# Fitting an antibody to an acidic patch on a DUF4926 protein

How can an antibody pair with a string of carboxylates while also covering the nonpolar side chains between them? This site on a bacterial DUF4926 domain-containing protein poses that problem: its strands mix glutamates with valine, leucine and tyrosine, and a neighboring loop offers backbone groups and a histidine.

Target sequence: MKFKLLETVVLTKDLKQYGLKRGDLGAIVEIYGSHNYEVEFVTADGHTQALVELNERDLRPVESRDIVSVRSLQATV

Starting antibody Fv: VH: QVQLVQSGAEVKKPGASVKVSCKASGYTSRAYPIHWVRQAPGQGLEWMGYIFIFYGMPKYNEKFRGKATMTSDTSASTAYMELSSLRSDDTAVYYCARQAPGEGGWAYWGQGTTVTVSS VL: DIVMTQSPSTLSASVGDRVTITCKASQDILDSLAWYQQKPGKAPKLLISDASSLQSGVPSRFSGSGSGTEFTLTISSLQPDDFATYFCQQNLGRPKTFGQGTKLEIK

A model of the two together, with the target as the first chain:
């Protein structure tokens, strides 16, 4: 088991259908066996942008040399 | 103890719609999805998609997009699946199911809802 | 879609026999495979998760093995209660897919 519940993880690929990009941070909210996780991606105001089943290969841990930055979603009307 | 209890059997004519329910009780999970599975008579199992009772956010097997509509009611702890434009080949038992914590396999299943479509 | 192919489709065996059911995946699914038992008129019952993890309450005569693309379910000494249909299921990718099933008949 690579990740724990509530661990912050980094997306390693774009998920265009959800408006998510490589480098976006998510949280592990459920574990599905050895390799799959439910990952929640949340905007700063607390809304769930996406709740996505991802494989461990789609994720990496936050690392000590990461610079955490802010990415705004594309503005919509 | 986790239980999934489904609505009763339905007999429908072609062209009608049907809404099947799956009520979750016992140990509650906020983040575990409810999966929907179809089994036509004498056939195997076919995954239709899932929905979270708390979050909604349905995910569909593309084969059933447009046929099935999944919704939820958080206050009733219930997931729903509506089948539209019914045809005779929609005759099947429809199951709901979910994982036990930490498991990839689905430990909890509803009893099934038989939908029969006949003229 | 990841295609799951079970063999055999039907298996006839006697009480006490060792039986093996095979499930092949069309692509690497790691160990993300479950086995279910289904009796007529009943919902499937989970036997094994993650290729080899036996569910609580499932008799130890059931075992699973394999990884990658080839998996087996073994019943070491067949009992009358084991007459059923068995399905494998991959849960690595979407759509989640099942094998066609193996009907186990007691001679």
């Amino acid at each position: 088991m690579k990740f724990k519940l509530l661990e912050t993880v980094v997306l390693t690929k774009d998920l265009k259908q959800y408006g998510l990009k490589r480098g976006d941070l998510g949280a592990i909210v459920e574990i599905y066996g050895s390799h799959n996780y439910e990952v929640e991606f949340v905007t700063a105001d607390g809304h769930t942008q996406a709740l996505v089943e991802l494989n461990e290969r789609d994720l990496r841990p936050v690392e000590s040399r990461d610079i955490v930055s802010v990415r705004s979603l594309q503005a919509t009307v | 103890q986790v239980q999934l209890v489904q609505s009763g059997a339905e007999v429908k004519k072609p062209g009608a719609s049907v809404k099947v329910s799956c009520k979750a009780s016992g140990y509650t999970s906020r983040a575990y999805p409810i999966h929907w599975v179809r089994q036509a008579p004498g056939q195997g199992l076919e995954w239709m998609g899932y929905i979270f009772i708390f979050y909604g956010m349905p995910k569909y097997n593309e084969k059933f997009r447009g046929k099935a509509t999944m919704t939820s009611d958080t206050s009733a702890s219930t997931a729903y699946m509506e089948l539209s434009s019914l045809r005779s080949d929609d005759t099947a038992v429809y199951y709901c199911a979910r994982q036990a914590p930490g498991e990839g396999g689905w430990a909890y299943w509803g009893q099934g809802t038989t939908v029969t479509v006949s003229s | 879609d990841i295609v799951m192919t079970q063999s055999p489709s039907t298996l006839s065996a006697s009480v006490g026999d060792r039986v093996t059911i095979t499930c092949k995946a069309s692509q690497d699914i790691l160990d993300s495979l479950a086995w279910y038992q289904q009796k007529p008129g009943k919902a499937p019952k989970l036997l094994i998760s993650d290729a080899s993890s036996l569910q609580s309450g499932v008799p130890s005569r059931f075992s699973g093995s394999g990884s990658g693309t080839e998996f087996t379910l073994t019943i070491s000494s067949l009992q009358p209660d084991d007459f059923a249909t068995y399905f494998c299921q991959q849960n690595l990718g979407r759509p989640k897919t099942f094998g066609q099933g193996t009907k186990l008949e007691i001679k």

Residues are numbered sequentially along each chain. All structures and changes in binding come from computation, not measurement.

## 1. Light-chain L92S

What happens when a CDR-L3 leucine shrinks to serine? Predicted binding is about the same, and the starting design remains the current lead. The position's backbone hydrogen bond to target Asn36 is lost, but light-chain Ser32 gains one to that residue, which may compensate.

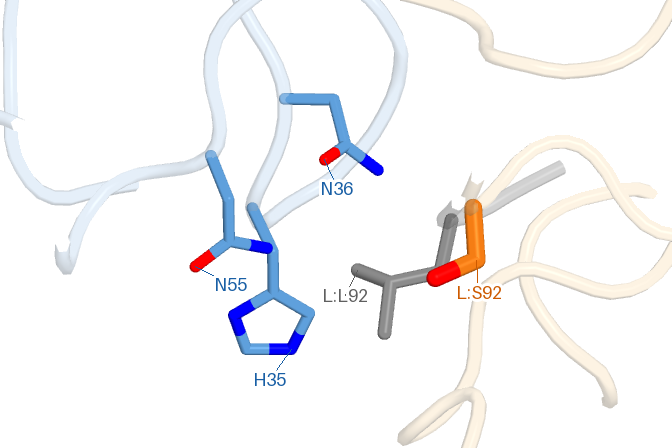
Light-chain L92S is shown with the old side chain gray, the new one orange, and target His35, Asn36 and Asn55 blue. Dashes in these pictures mark polar contacts in a single prediction; only those that persist from model to model count as bonds in the text.

## 2. Heavy-chain A31T / light-chain G93D

How do threonine in CDR-H1 and aspartate in CDR-L3 fare together? The calculation strongly favors this variant, which becomes the current lead.

Heavy-chain Thr31 keeps alanine's contacts with target Val29 and Glu30, adding a hydrogen bond to Glu30 and a backbone one to target Tyr32. Threonine plausibly suits this mixed patch by offering both a methyl and a hydroxyl. Light-chain Asp93 hydrogen-bonds to target Asn55, where glycine had no lasting contact. Either substitution, or both, could account for the gain.

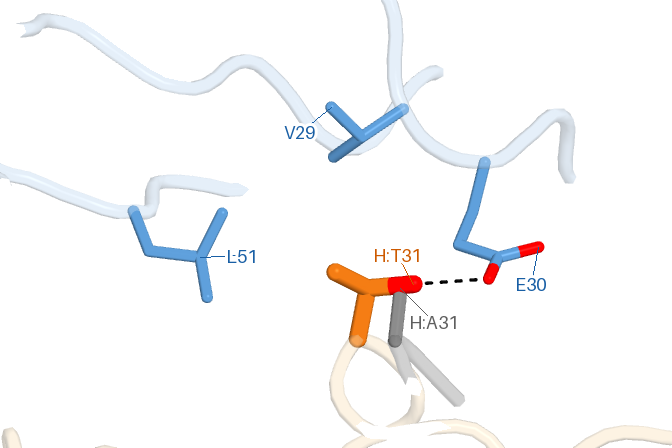
Heavy-chain A31T appears with target Val29, Glu30 and Leu51.

## 3. Heavy-chain Y32R

What if a CDR-H1 tyrosine becomes arginine? Computed binding goes up, and the substitution is carried forward. Arginine lies against target Glu30 and Tyr32 as tyrosine did, but the hydrogen bond to Glu30 becomes a salt bridge. Pairing opposite charges is the likely benefit.

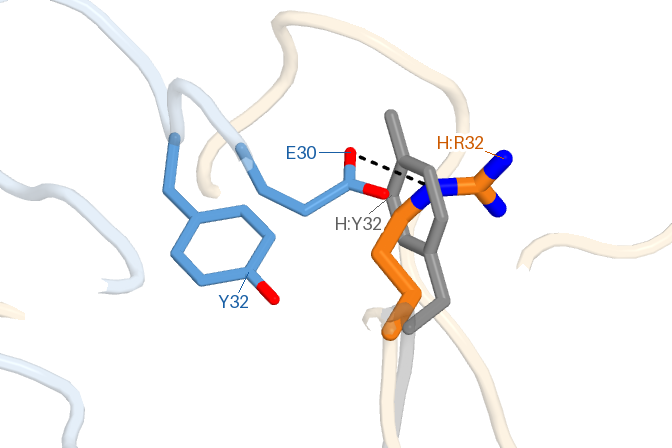
Heavy-chain Y32R appears with target Glu30 and Tyr32.

## 4. Heavy-chain Y55H / light-chain K96R

What follows from a smaller CDR-H2 ring and a different CDR-L3 cation? Predicted binding is much weaker, so neither is kept. Histidine retains contact with target Thr48 and Leu51 and hydrogen-bonds to Thr48, while arginine preserves the salt bridge to target Glu53. Light-chain Leu92 loses touch with target Asn55, but the contacts hardly explain so large a drop.

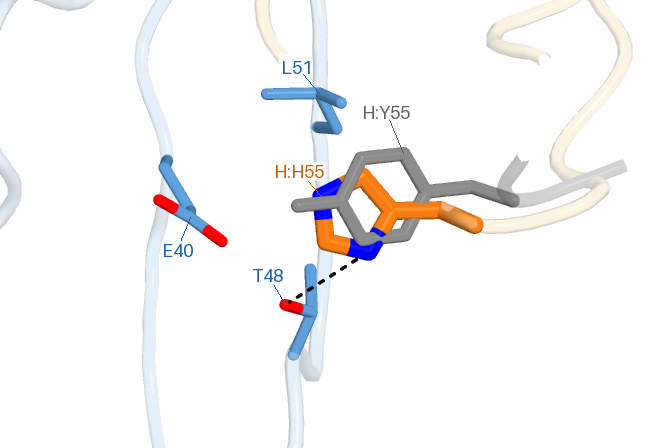
Heavy-chain Y55H is drawn with target Glu40, Thr48 and Leu51.

## 5. Heavy-chain G104H / light-chain N91L

Does placing histidine in CDR-H3 and leucine in CDR-L3 shift the balance? Computed binding holds level, and the current lead stays. Histidine reaches target Tyr32, Asn36 and Glu53, hydrogen-bonding to the last, where glycine only grazed the surface. Light-chain positions 91 and 92, however, lose their backbone hydrogen bonds to target Asn36, so gains and losses may cancel.

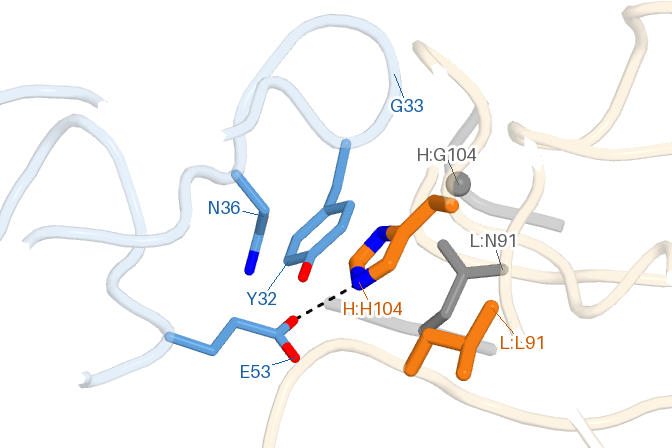
Heavy-chain G104H / light-chain N91L appears with target Tyr32, Gly33, Asn36 and Glu53.

## 6. Heavy-chain G102N / light-chain L92F

What comes of asparagine in CDR-H3 and phenylalanine in CDR-L3? The pair is strongly disfavored by the calculation and dropped. Phenylalanine keeps leucine's contacts. Asparagine touches target Ile31 but loses glycine's backbone hydrogen bond to it, and heavy-chain Arg32 parts from target Tyr32. A shifted loop may be responsible, though neither substitution is isolated.

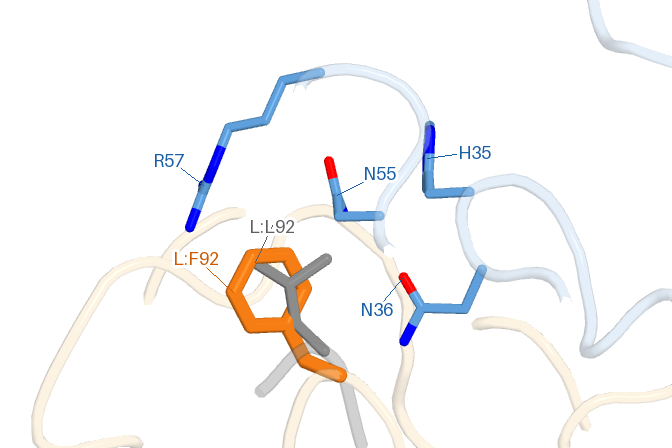
Light-chain L92F is drawn with target His35, Asn36, Asn55 and Arg57.

## 7. Heavy-chain F52Y / light-chain L30M

How does the site respond to a CDR-H2 hydroxyl and a CDR-L1 methionine? Predicted binding is essentially unchanged, and neither is adopted. Tyrosine keeps phenylalanine's packing and adds hydrogen bonds to target Glu38 and the Leu51 backbone. Methionine extends beyond target His35 to Glu56 and Arg57. The new bonds may only repay the cost of removing water from polar groups.

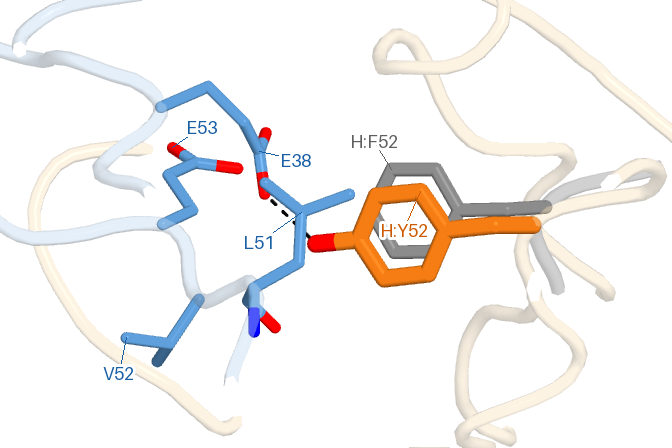
Heavy-chain F52Y appears with target Glu38, Leu51, Val52 and Glu53.

## 8. Heavy-chain R32G/F52K

What if CDR-H1 gives up a positive charge while CDR-H2 acquires one? Computed binding goes down sharply, leaving the current lead in place. Lysine forms a salt bridge with target Glu38, but glycine forfeits the one with target Glu30, and heavy-chain Thr31 loses its packing against target Val29 and Glu30. A loosened CDR-H1 is a plausible cause, although losing the aromatic ring may contribute.

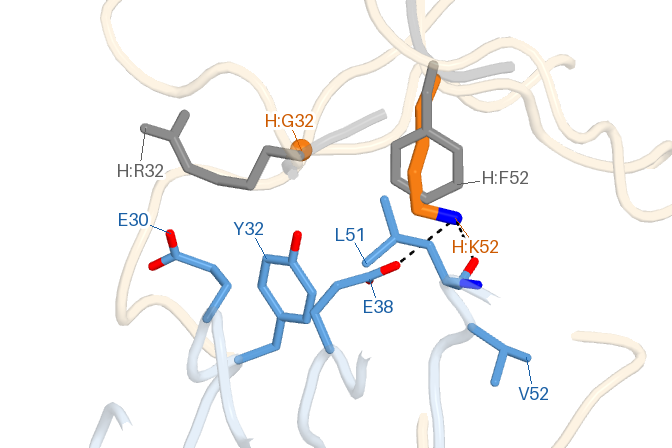
Heavy-chain R32G/F52K is shown with target Glu30, Tyr32, Glu38 and Leu51.

## 9. Heavy-chain S29K/T31Y

How do larger CDR-H1 side chains fare? Predicted binding is weaker, so serine and threonine stay. Lysine turns serine's hydrogen bond to target Glu30 into a salt bridge. Tyrosine keeps threonine's packing but hydrogen-bonds to target Glu40 instead of Glu30. With heavy-chain Arg32 already paired to that glutamate, another cation may add little.

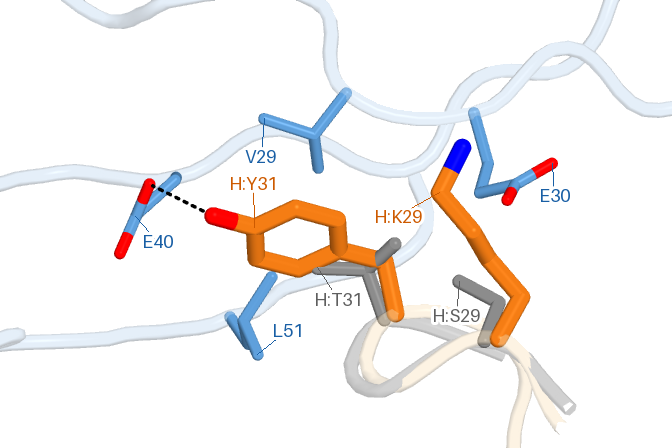
Heavy-chain S29K/T31Y appears with target Val29, Glu30, Glu40 and Leu51.

## 10. Heavy-chain S29Y/G104R

What about tyrosine in CDR-H1 with arginine in CDR-H3? The calculation strongly disfavors the variant, and it is set aside. Serine had hydrogen-bonded to target Glu30, and glycine had skimmed target Tyr32 and Gly33. The new complex cannot be modelled reliably, so crowding is only a guess.

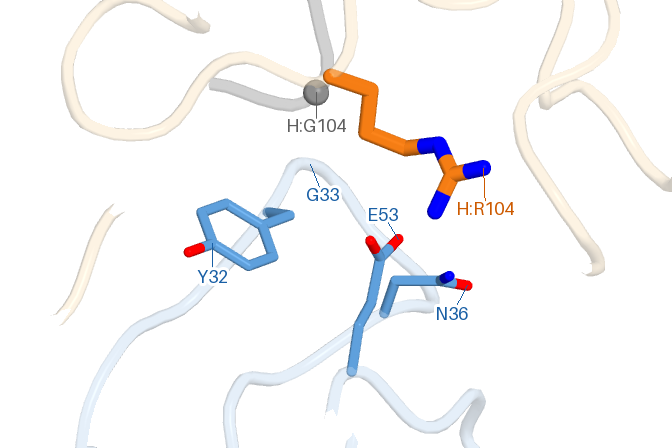
Heavy-chain G104R is drawn with target Tyr32, Gly33, Asn36 and Glu53.

## 11. Heavy-chain P101W / light-chain S32H

What do aromatic rings in CDR-H3 and CDR-L1 change? Computed binding goes far down, and both are discarded. Tryptophan reaches target Leu6 and histidine target Met1, where their predecessors made little contact. Hydrogen bonds vanish between heavy-chain Gly102 and target Ile31, and between light-chain Asp31 and target His35, suggesting that the added bulk displaces the antibody.

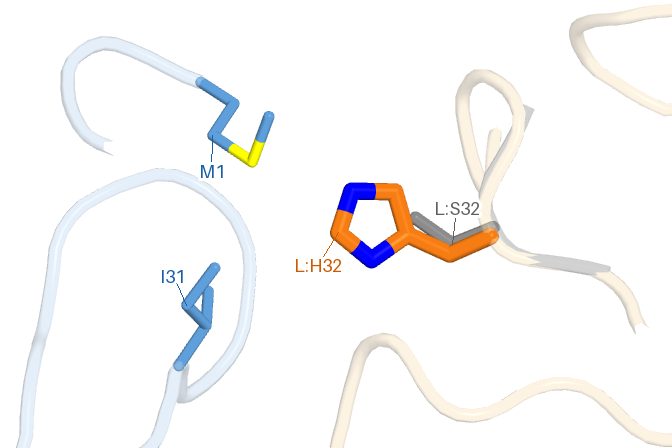
Light-chain S32H appears with target Met1 and Ile31, the old binder overlaid on the new pose.

## 12. Heavy-chain G102R

What happens when this CDR-H3 glycine alone becomes arginine? Predicted binding is about the same, so the current lead keeps glycine. Arginine touches target Leu5 and preserves the backbone hydrogen bonds to target Ile31 and Gly33. A side chain seems tolerable here when that pairing survives.

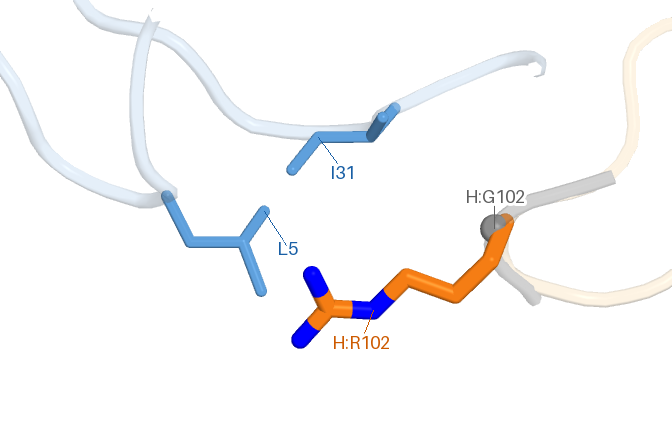
Heavy-chain G102R is shown with target Leu5 and Ile31.

## 13. Heavy-chain F52M/G102E

How does glutamate at that position fare alongside a CDR-H2 methionine? Predicted binding is much weaker, and the pair is dropped. Methionine touches target Glu38 and Leu51 as phenylalanine did, while glutamate loses the backbone hydrogen bond to target Ile31. That loss, extra negative charge near an acidic surface, or the missing ring could each matter.

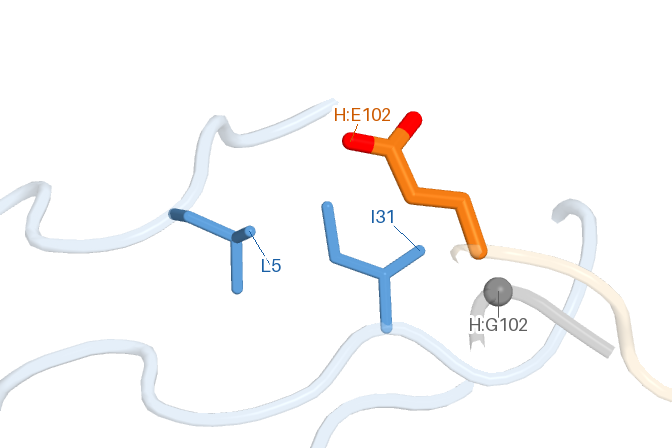
Heavy-chain G102E is shown with target Leu5 and Ile31.

## 14. Light-chain L92I/R94Q

What results from isoleucine and a neutral amide in CDR-L3? Computed binding goes up, making this variant the current lead. Isoleucine keeps the backbone hydrogen bond to target Asn36 but loses leucine's contact with target Asn55. Glutamine only brushes target Glu53, whose backbone had hydrogen-bonded to arginine. These thinner contacts do not explain the gain.

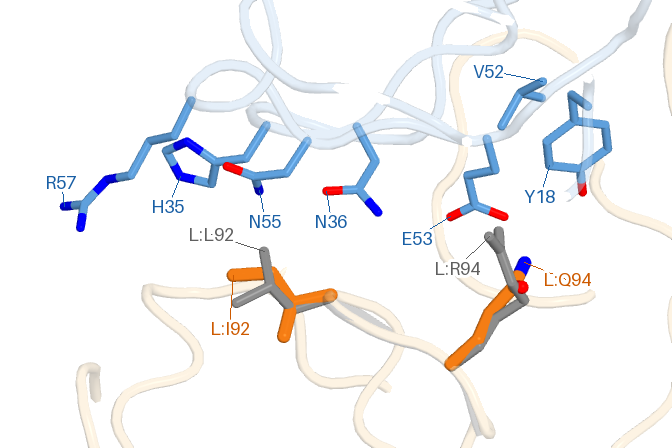
Light-chain L92I/R94Q appears with target residues including Asn36, Glu53 and Asn55.

## 15. Heavy-chain M57I / light-chain S52D

What is the effect of branching in CDR-H2 and an acid in CDR-L2? The variant is disfavored by the calculation and left behind. Isoleucine loses methionine's contact with target Thr48, perhaps through shorter reach. Light-chain position 52 makes no lasting contact either way, though aspartate could repel the acidic target from a distance.

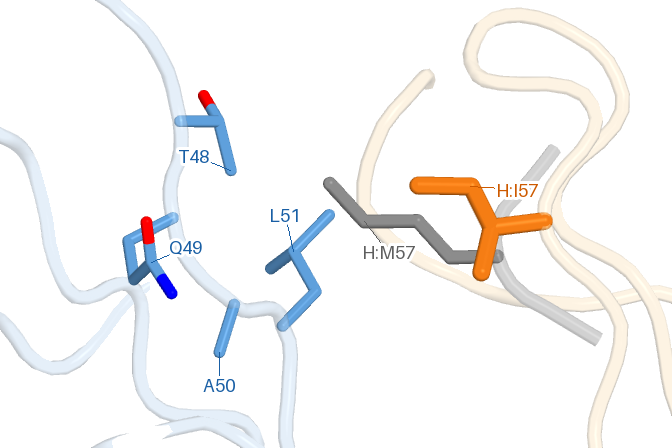
Heavy-chain M57I is drawn with target Thr48, Gln49, Ala50 and Leu51.

## 16. Heavy-chain R32Y

What if tyrosine returns to CDR-H1 in the current lead? Computed binding goes down, so arginine stays. Packing against target Glu30 and Tyr32 persists, but the salt bridge reverts to a hydrogen bond. This mirrors variant 3 and again points to charge.

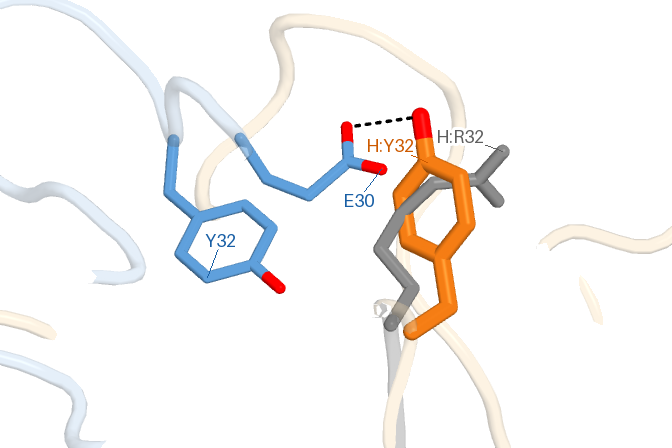
Heavy-chain R32Y appears with target Glu30 and Tyr32.

## 17. Heavy-chain Y55N / light-chain L30S

How do small polar residues fare in CDR-H2 and CDR-L1? Predicted binding is weaker, and neither is retained. Serine still touches target His35 and adds a hydrogen bond to it. Asparagine gives up most of tyrosine's contact with target Thr48 and Leu51, and heavy-chain Met57 and Thr31 also lose contact there. Uncovering this patch is the likelier cost.

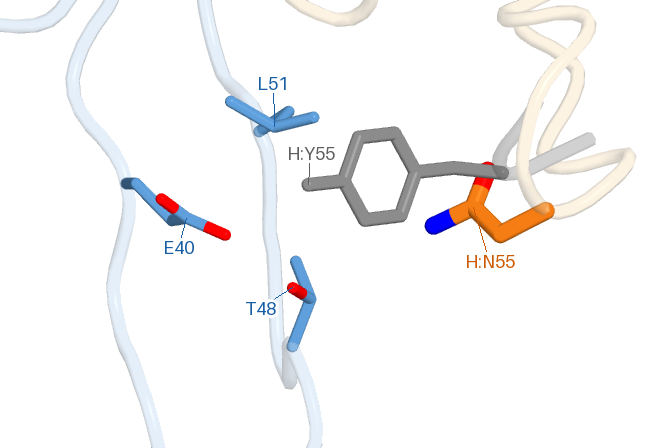
Heavy-chain Y55N is shown with target Glu40, Thr48 and Leu51.

## 18. Light-chain L30K

Does lysine at this CDR-L1 position make a difference? Computed binding hardly moves, and the current lead stands. Lysine rests against target His35 as leucine did, suggesting a tolerant position.

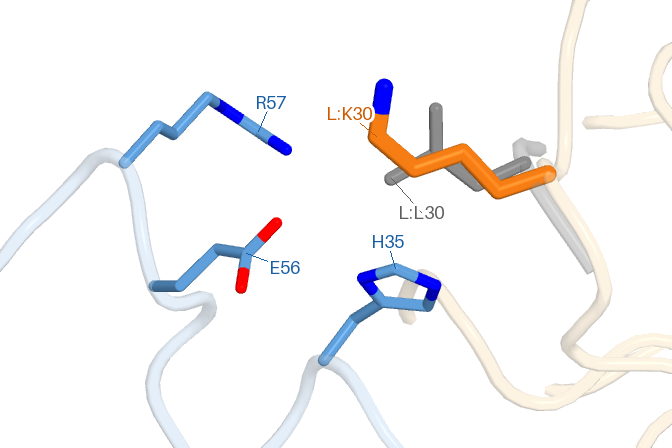
Light-chain L30K appears with target His35, Glu56 and Arg57.

## What the target wants from a binder

The best design overall is variant 14, carrying heavy-chain A31T/Y32R and light-chain L92I/G93D/R94Q. Its predicted binding is much stronger than the starting design's, and its interface is modelled with confidence.

Final sequence: VH: QVQLVQSGAEVKKPGASVKVSCKASGYTSRTRPIHWVRQAPGQGLEWMGYIFIFYGMPKYNEKFRGKATMTSDTSASTAYMELSSLRSDDTAVYYCARQAPGEGGWAYWGQGTTVTVSS VL: DIVMTQSPSTLSASVGDRVTITCKASQDILDSLAWYQQKPGKAPKLLISDASSLQSGVPSRFSGSGSGTEFTLTISSLQPDDFATYFCQQNIDQPKTFGQGTKLEIK

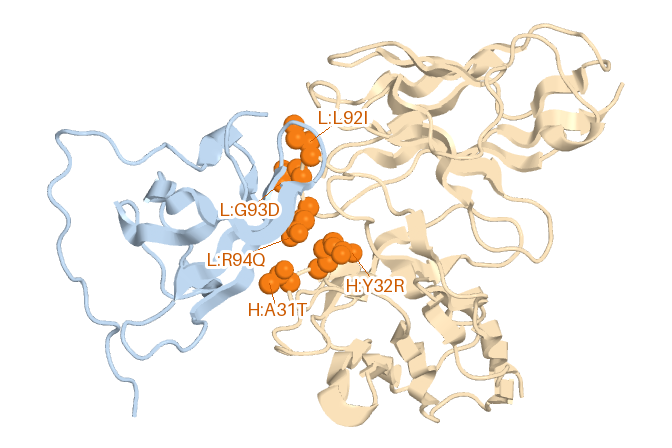
The final complex shows the target pale blue, the binder pale orange, and side chains that differ from the start as orange spheres.

The predictions favor a CDR-H1 gathered around target Glu30, with arginine at heavy-chain position 32 and small hydroxyl-bearing residues at 29 and 31. Of these, only arginine's benefit is isolated. In CDR-H2, they favor keeping aromatic rings at heavy-chain positions 52 and 55 and methionine at 57, together covering target Thr48 and Leu51, although this evidence comes from paired substitutions.

Heavy-chain position 102 appears to need its backbone pairing with target Ile31 and Gly33, which glycine and arginine both allow. The favored light chain combines Ile92, Asp93 and Gln94, holds target Asn36 through backbone hydrogen bonds, and pairs Lys96 with target Glu53. Light-chain position 30 accepts leucine or lysine.

The calculation tends to disfavor variants that remove the Glu30 salt bridge, uncover the Leu51 patch or break the backbone bond to Ile31 on the target. Additional contacts alone are a poor guide to stronger predicted binding.